# Side-chain replacements in a minibinder against a pseudouridine synthase

The target was the 21S rRNA pseudouridine(2819) synthase from Rhodotorula.

Target sequence: MAAKRFPQAIKRAPRSVPVSVRPPAPRPAPPHVDVNVAYLDPSQLVLNKPNRCAIQGVHGSQQRSTWDAILADLRTNYGRPDVHPVHRLDKSTTGCLLVARTKQVAQRLSLQFQTGQVQRNYLAVVHGQLKQGYKGDIEARLRVDDDRVRVAWPDDAEADTLAAATAWECLAASDRYSLLRLSPRVGARKHQLRVHCADVLQAPIVGDFKLAPDADHGAALDEVGLPHDTVMLHADSIAFWSWDKETKKRQRITANATPPADFRRFCRAHRLALVTATGGDVDSSE

Starting minibinder sequence: SYVEAVLLFFKNNGALAERAAEGVERLMSRASPEERREAGRVVVRRFREGEIVPLHAESALGMLRALLEYVTDDEEVRRELEELIREIES

All structures and effects on binding described here were computed, and none was measured in an experiment.

## Binder side chains near target Q202

The first variant combined A20S with V53I, and it ranked worse than the starting design. Binder A20, in helix 2, had rested against target Q202, whereas V53 lay in a binder loop without any lasting target contact. The variant could not be placed on the target with confidence, so the contacts did not reveal whether the added hydroxyl, the larger loop residue or their combination was responsible. The starting design remained the parent sequence.

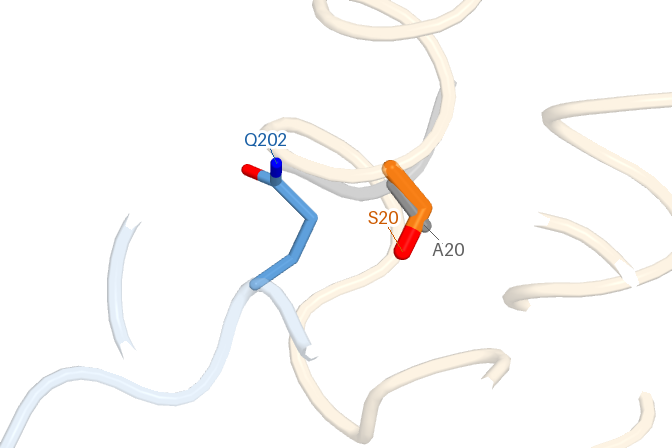
Replacement A20S beside target Q202, with the old side chain in gray, the new one in orange and the target in blue. Here and below, any dashes link polar atoms that lie close in one sampled model; the discussion ignores those that don't recur across predictions.

With F9M and V53I, predicted affinity increased. In binder helix 1, the ring of F9 had lain against target V200, and the methionine lay against target Q202 instead. A flexible, unbranched side chain may have followed this surface better than a rigid ring. Binder position 53 still made no lasting contact, which made F9M the likelier cause, although it was not tested alone. This variant became the parent sequence.

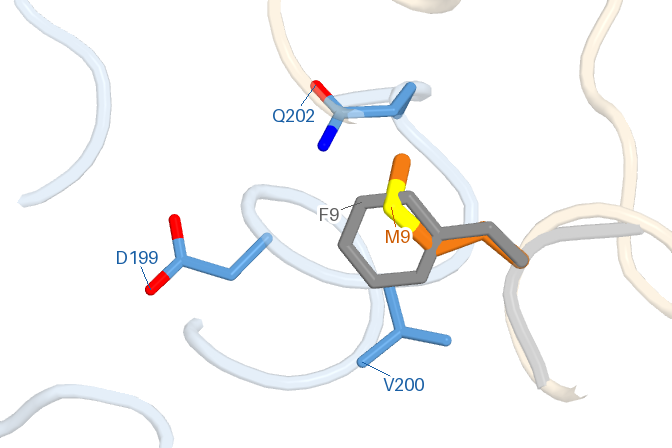
Replacement F9M with target D199, V200 and Q202.

## The binder loop and its flanking helices

The pair L16M and R30E had a strongly negative predicted effect. Binder L16, in the loop after helix 1, had fitted against target H127 and G128. Binder R30, in helix 2, had leaned on target W153 and formed a salt bridge with target D155. No reliable arrangement emerged for the variant. Glutamate would be expected to repel the aspartate, but losing the branched shape of leucine could also have mattered. Neither replacement was kept.

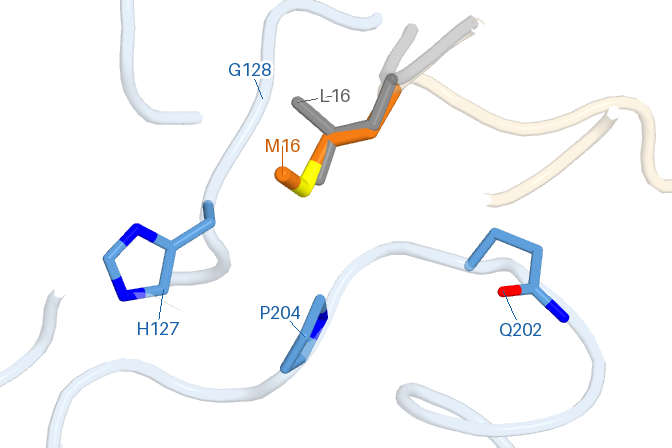
Replacement L16M with target H127, G128, Q202 and P204.

Predicted binding was much weaker when N12K was joined with G23R. From the binder loop, N12 had made hydrogen bonds to target W168 and the backbone of target D137, while touching target I138. Binder G23, in helix 2, had only grazed target Q202. Lysine cannot reproduce a short amide that both donates and accepts hydrogen bonds, and arginine needs far more room than glycine. Either could explain why the variant had no dependable placement, and the parent sequence was retained.

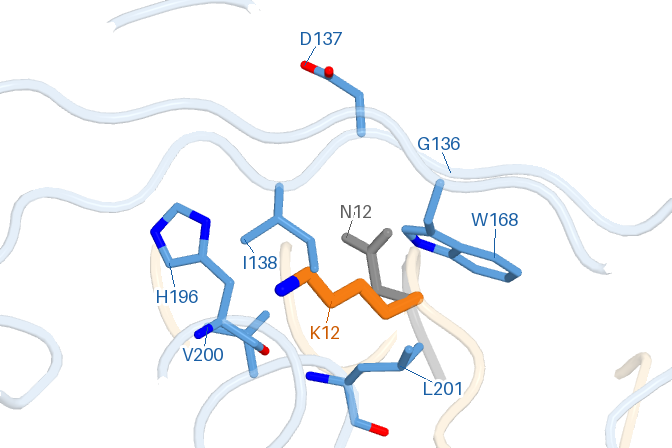
Replacement N12K, overlaid on the parent sequence's pose, with target G136, D137, I138, W168, H196, V200 and L201.

A variant carrying N12Y and R26D ranked far worse than the parent sequence. Its position on the target was uncertain, but a bulky phenol ring probably could not make the hydrogen bonds of binder N12 in the same space. Binder R26, in helix 2, had only brushed target W153 and Q202, although reversing its charge might also have been unfavorable near an acidic surface. Both replacements were discarded.

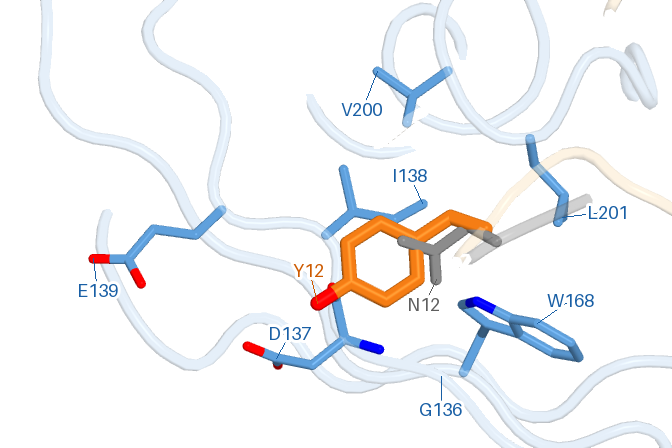
Replacement N12Y, overlaid on the parent sequence's pose, with target G136 to E139, W168, V200 and L201.

Together, Y2A and R19M decreased predicted affinity sharply. Binder Y2, in helix 1, had covered target P154 and D155 and hydrogen bonded to the latter. Binder R19, in helix 2, had lain along target Q202 and P204, with hydrogen bonds to Q202 and the target A198 backbone and a salt bridge to target D214.

The variant bound in a different orientation in the model, with A2 making no lasting contact and M19 meeting target W153. Methionine retains some of arginine's reach but lacks its charge and hydrogen bond donors, so the binder had plausibly lost anchors on both helices. The parent sequence stayed as it was.

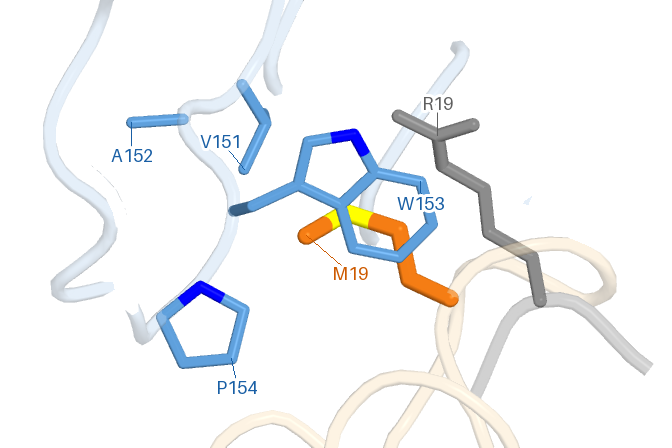
Replacement R19M, with the old binder overlaid on the new pose, beside target V151, A152, W153 and P154.

## Binder helices 4 and 5

The predicted effect of E58P with E82R was positive. Neither binder position, in helices 4 and 5 respectively, held a steady target contact before or after. Elsewhere, binder A15 gained contact with target L130. Removing two glutamates and adding an arginine might have suited the acidic residues of the site, and proline might have adjusted the backbone, but the contacts did not explain the result directly. Both replacements entered the parent sequence.

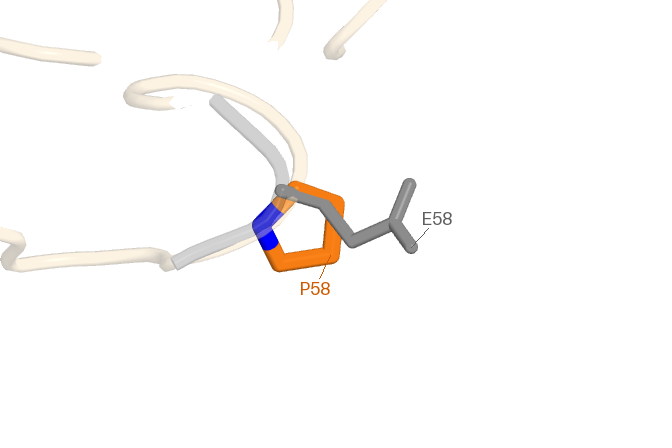
Replacement E58P, with no target residue close enough to be drawn.

## The target surfaces around P154 and I138

Combining Y2D with A5G made predicted binding far weaker. Both original residues, in binder helix 1, had touched target P154, and Y2 had also hydrogen bonded to target D155. No trustworthy complex was obtained. Aromatic rings pack well against proline, whereas aspartate offered little such surface and would have brought like charges together. Glycine removed a contacting methyl group and may have loosened the helix. The variant was set aside.

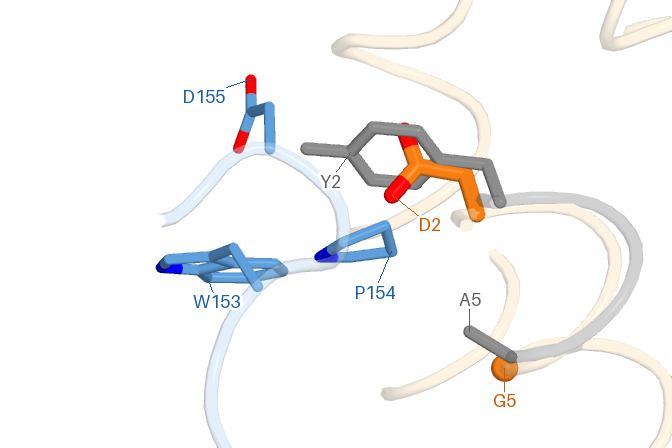
Replacements Y2D and A5G, overlaid on the parent sequence's pose, with target W153, P154 and D155.

The variant with L8F and N13V ranked much worse. Binder L8, in helix 1, had occupied a hydrophobic patch formed by target I138, A140 and V200, while N13 in the binder loop had lightly touched target L130. The new contacts could not be assigned reliably. Phenylalanine may have been too large for the patch despite being hydrophobic, or the branched valine may have disfavored a loop shape that asparagine allowed. The parent sequence was unchanged.

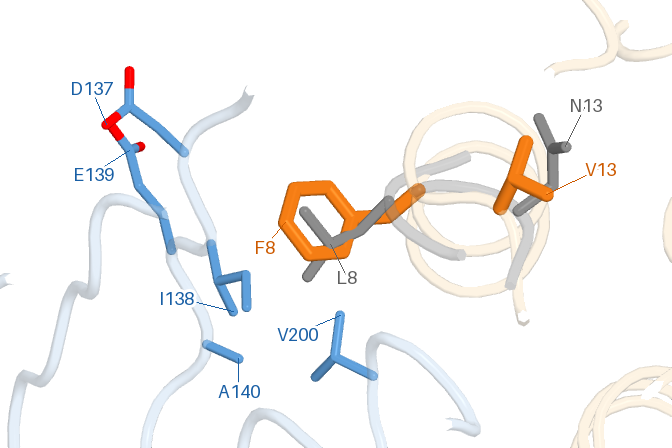
Replacements L8F and N13V with target D137 to A140 and V200.

Predicted affinity decreased greatly with G14E and R30W. In the binder loop, G14 had made glancing contact with target L130 and L201, nonpolar neighbors that would offer little to a carboxylate. Tryptophan at binder position 30 could in principle still have met target W153, but it could not preserve the salt bridge to target D155. The variant lacked a convincing placement, so both explanations remained inferences, and neither replacement was carried forward.

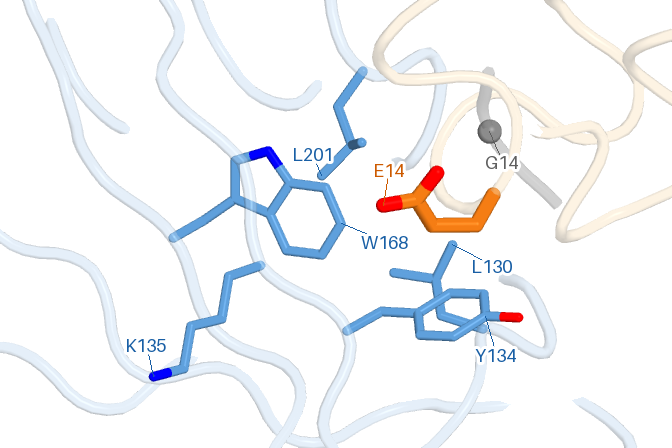
Replacement G14E, overlaid on the parent sequence's pose, with target L130, Y134, K135, W168 and L201.

## The target surface around Q202 and D214

When A20S was paired with E22R, predicted binding was stronger. In binder helix 2, S20 only skimmed target Q202, as alanine had. Binder E22 had lacked a steady partner, but R22 formed a salt bridge with target D214. In addition, binder G14 gained a hydrogen bond between its backbone and that of target L201, and binder N12 regained its packing against target I138.

The new charge pair was the most plausible source of the gain, particularly since A20S had earlier appeared in a variant that ranked worse. Neither replacement was isolated, however, and both passed into the parent sequence.

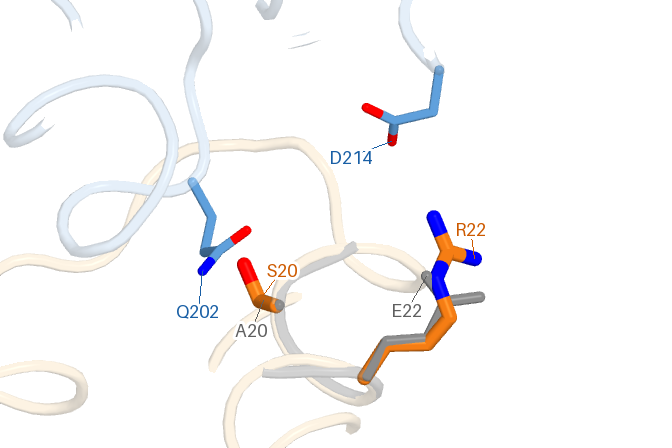
Replacements A20S and E22R with target Q202 and D214.

For L16Y with S20K, the predicted effect was large and negative. Binder L16 had sat against target H127 and G128, and binder S20 had lain just within reach of target Q202. Both replacements added bulk, and the variant could not be positioned with certainty. Crowding was one possible cause. The earlier L16M variant was also consistent with a preference for leucine's shape, although each variant carried a second change. The parent sequence was kept.

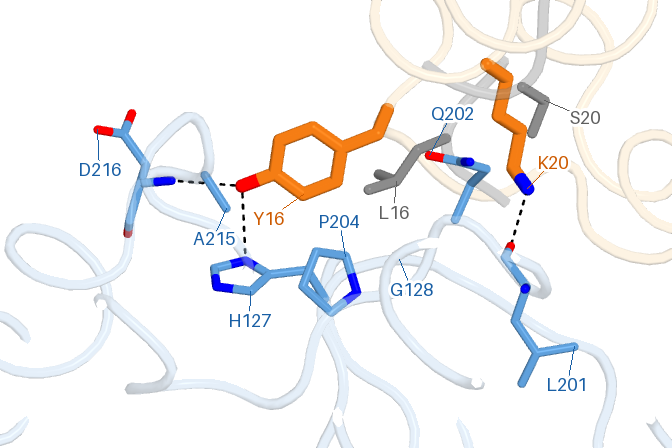
Replacements L16Y and S20K with target H127, G128, L201, Q202, P204, A215 and D216.

## Binder position 2 beside target D155

Introducing Y2E and N12Y gave a variant that ranked far worse. It removed the binder ring that had met target P154 and D155, together with the binder amide that had bonded to target D137 and W168. No clear binding arrangement remained. Glutamate, like aspartate before it, was probably a poor neighbor for target D155, but N12Y had also featured in an earlier large loss, so their shares could not be separated. Neither was adopted.

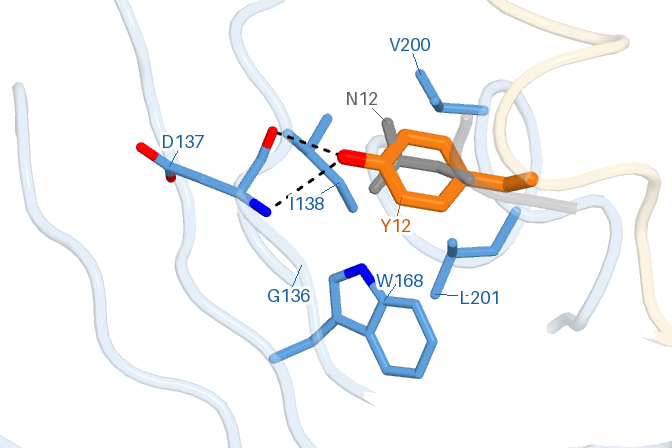
Replacement N12Y with target G136, D137, I138, W168, V200 and L201.

With Y2A and P58R, predicted affinity decreased steeply. Alanine could supply neither the broad contact of binder Y2 with target P154 nor its hydrogen bond to target D155. Binder P58 had made no lasting target contact, though an indirect contribution was possible. The variant's placement was unreliable, and it was not kept. Every variant lacking Y2 had ranked far worse, which suggested an anchoring role for the tyrosine.

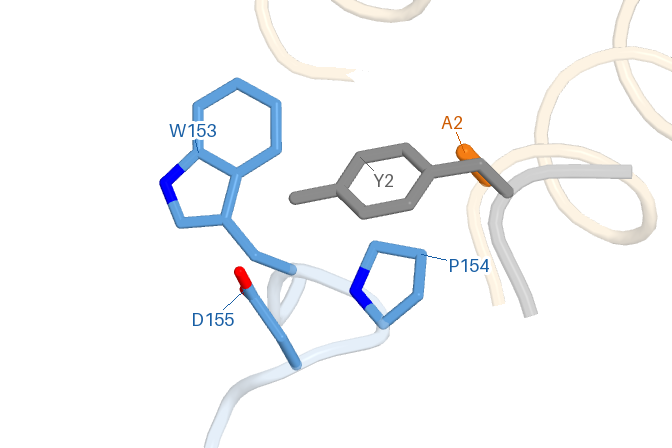
Replacement Y2A, overlaid on the parent sequence's pose, with target W153, P154 and D155.

## The interface as a whole

The best design carried F9M, A20S, E22R, V53I, E58P and E82R, and it ranked far better than the starting design. Its interface was predicted with confidence.

Final minibinder sequence: SYVEAVLLMFKNNGALAERSARGVERLMSRASPEERREAGRVVVRRFREGEIIPLHAPSALGMLRALLEYVTDDEEVRRELRELIREIES

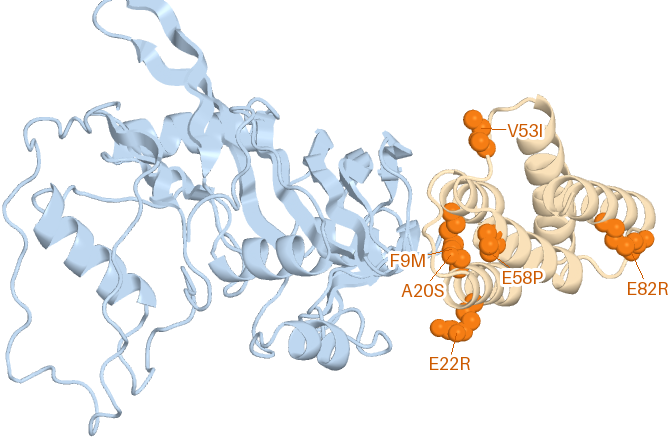
The whole final complex, with the target in pale blue, the binder in pale orange and side chains that differ from the start as orange spheres.

In binder helix 1, the predictions favored tyrosine at position 2 against target P154 and D155, leucine at 8 on the hydrophobic patch around target I138, and methionine at 9 beside target Q202. In the binder loop, they favored a short amide at 12 for target D137 and W168, glycine at 14 close to the target L201 backbone, and leucine at 16 against target H127 and G128. Binder A15 met target G128 and Q129, and binder L55 met target Y134, but neither was varied.

Along binder helix 2, the predictions favored arginines facing target aspartates, with R19 and R22 paired to D214 and R30 to D155. Binder position 20 stayed small, while binder R30 and the unvaried L27 lay against target W153.

The predictions disfavored variants that placed acidic residues near target D155, enlarged binder positions 8, 12, 14 or 23, replaced binder L16, or gave up the polar contacts of binder Y2, R19 or R30. Because replacements always came in pairs, these preferences were best supported where the pattern recurred, above all at binder Y2 and N12.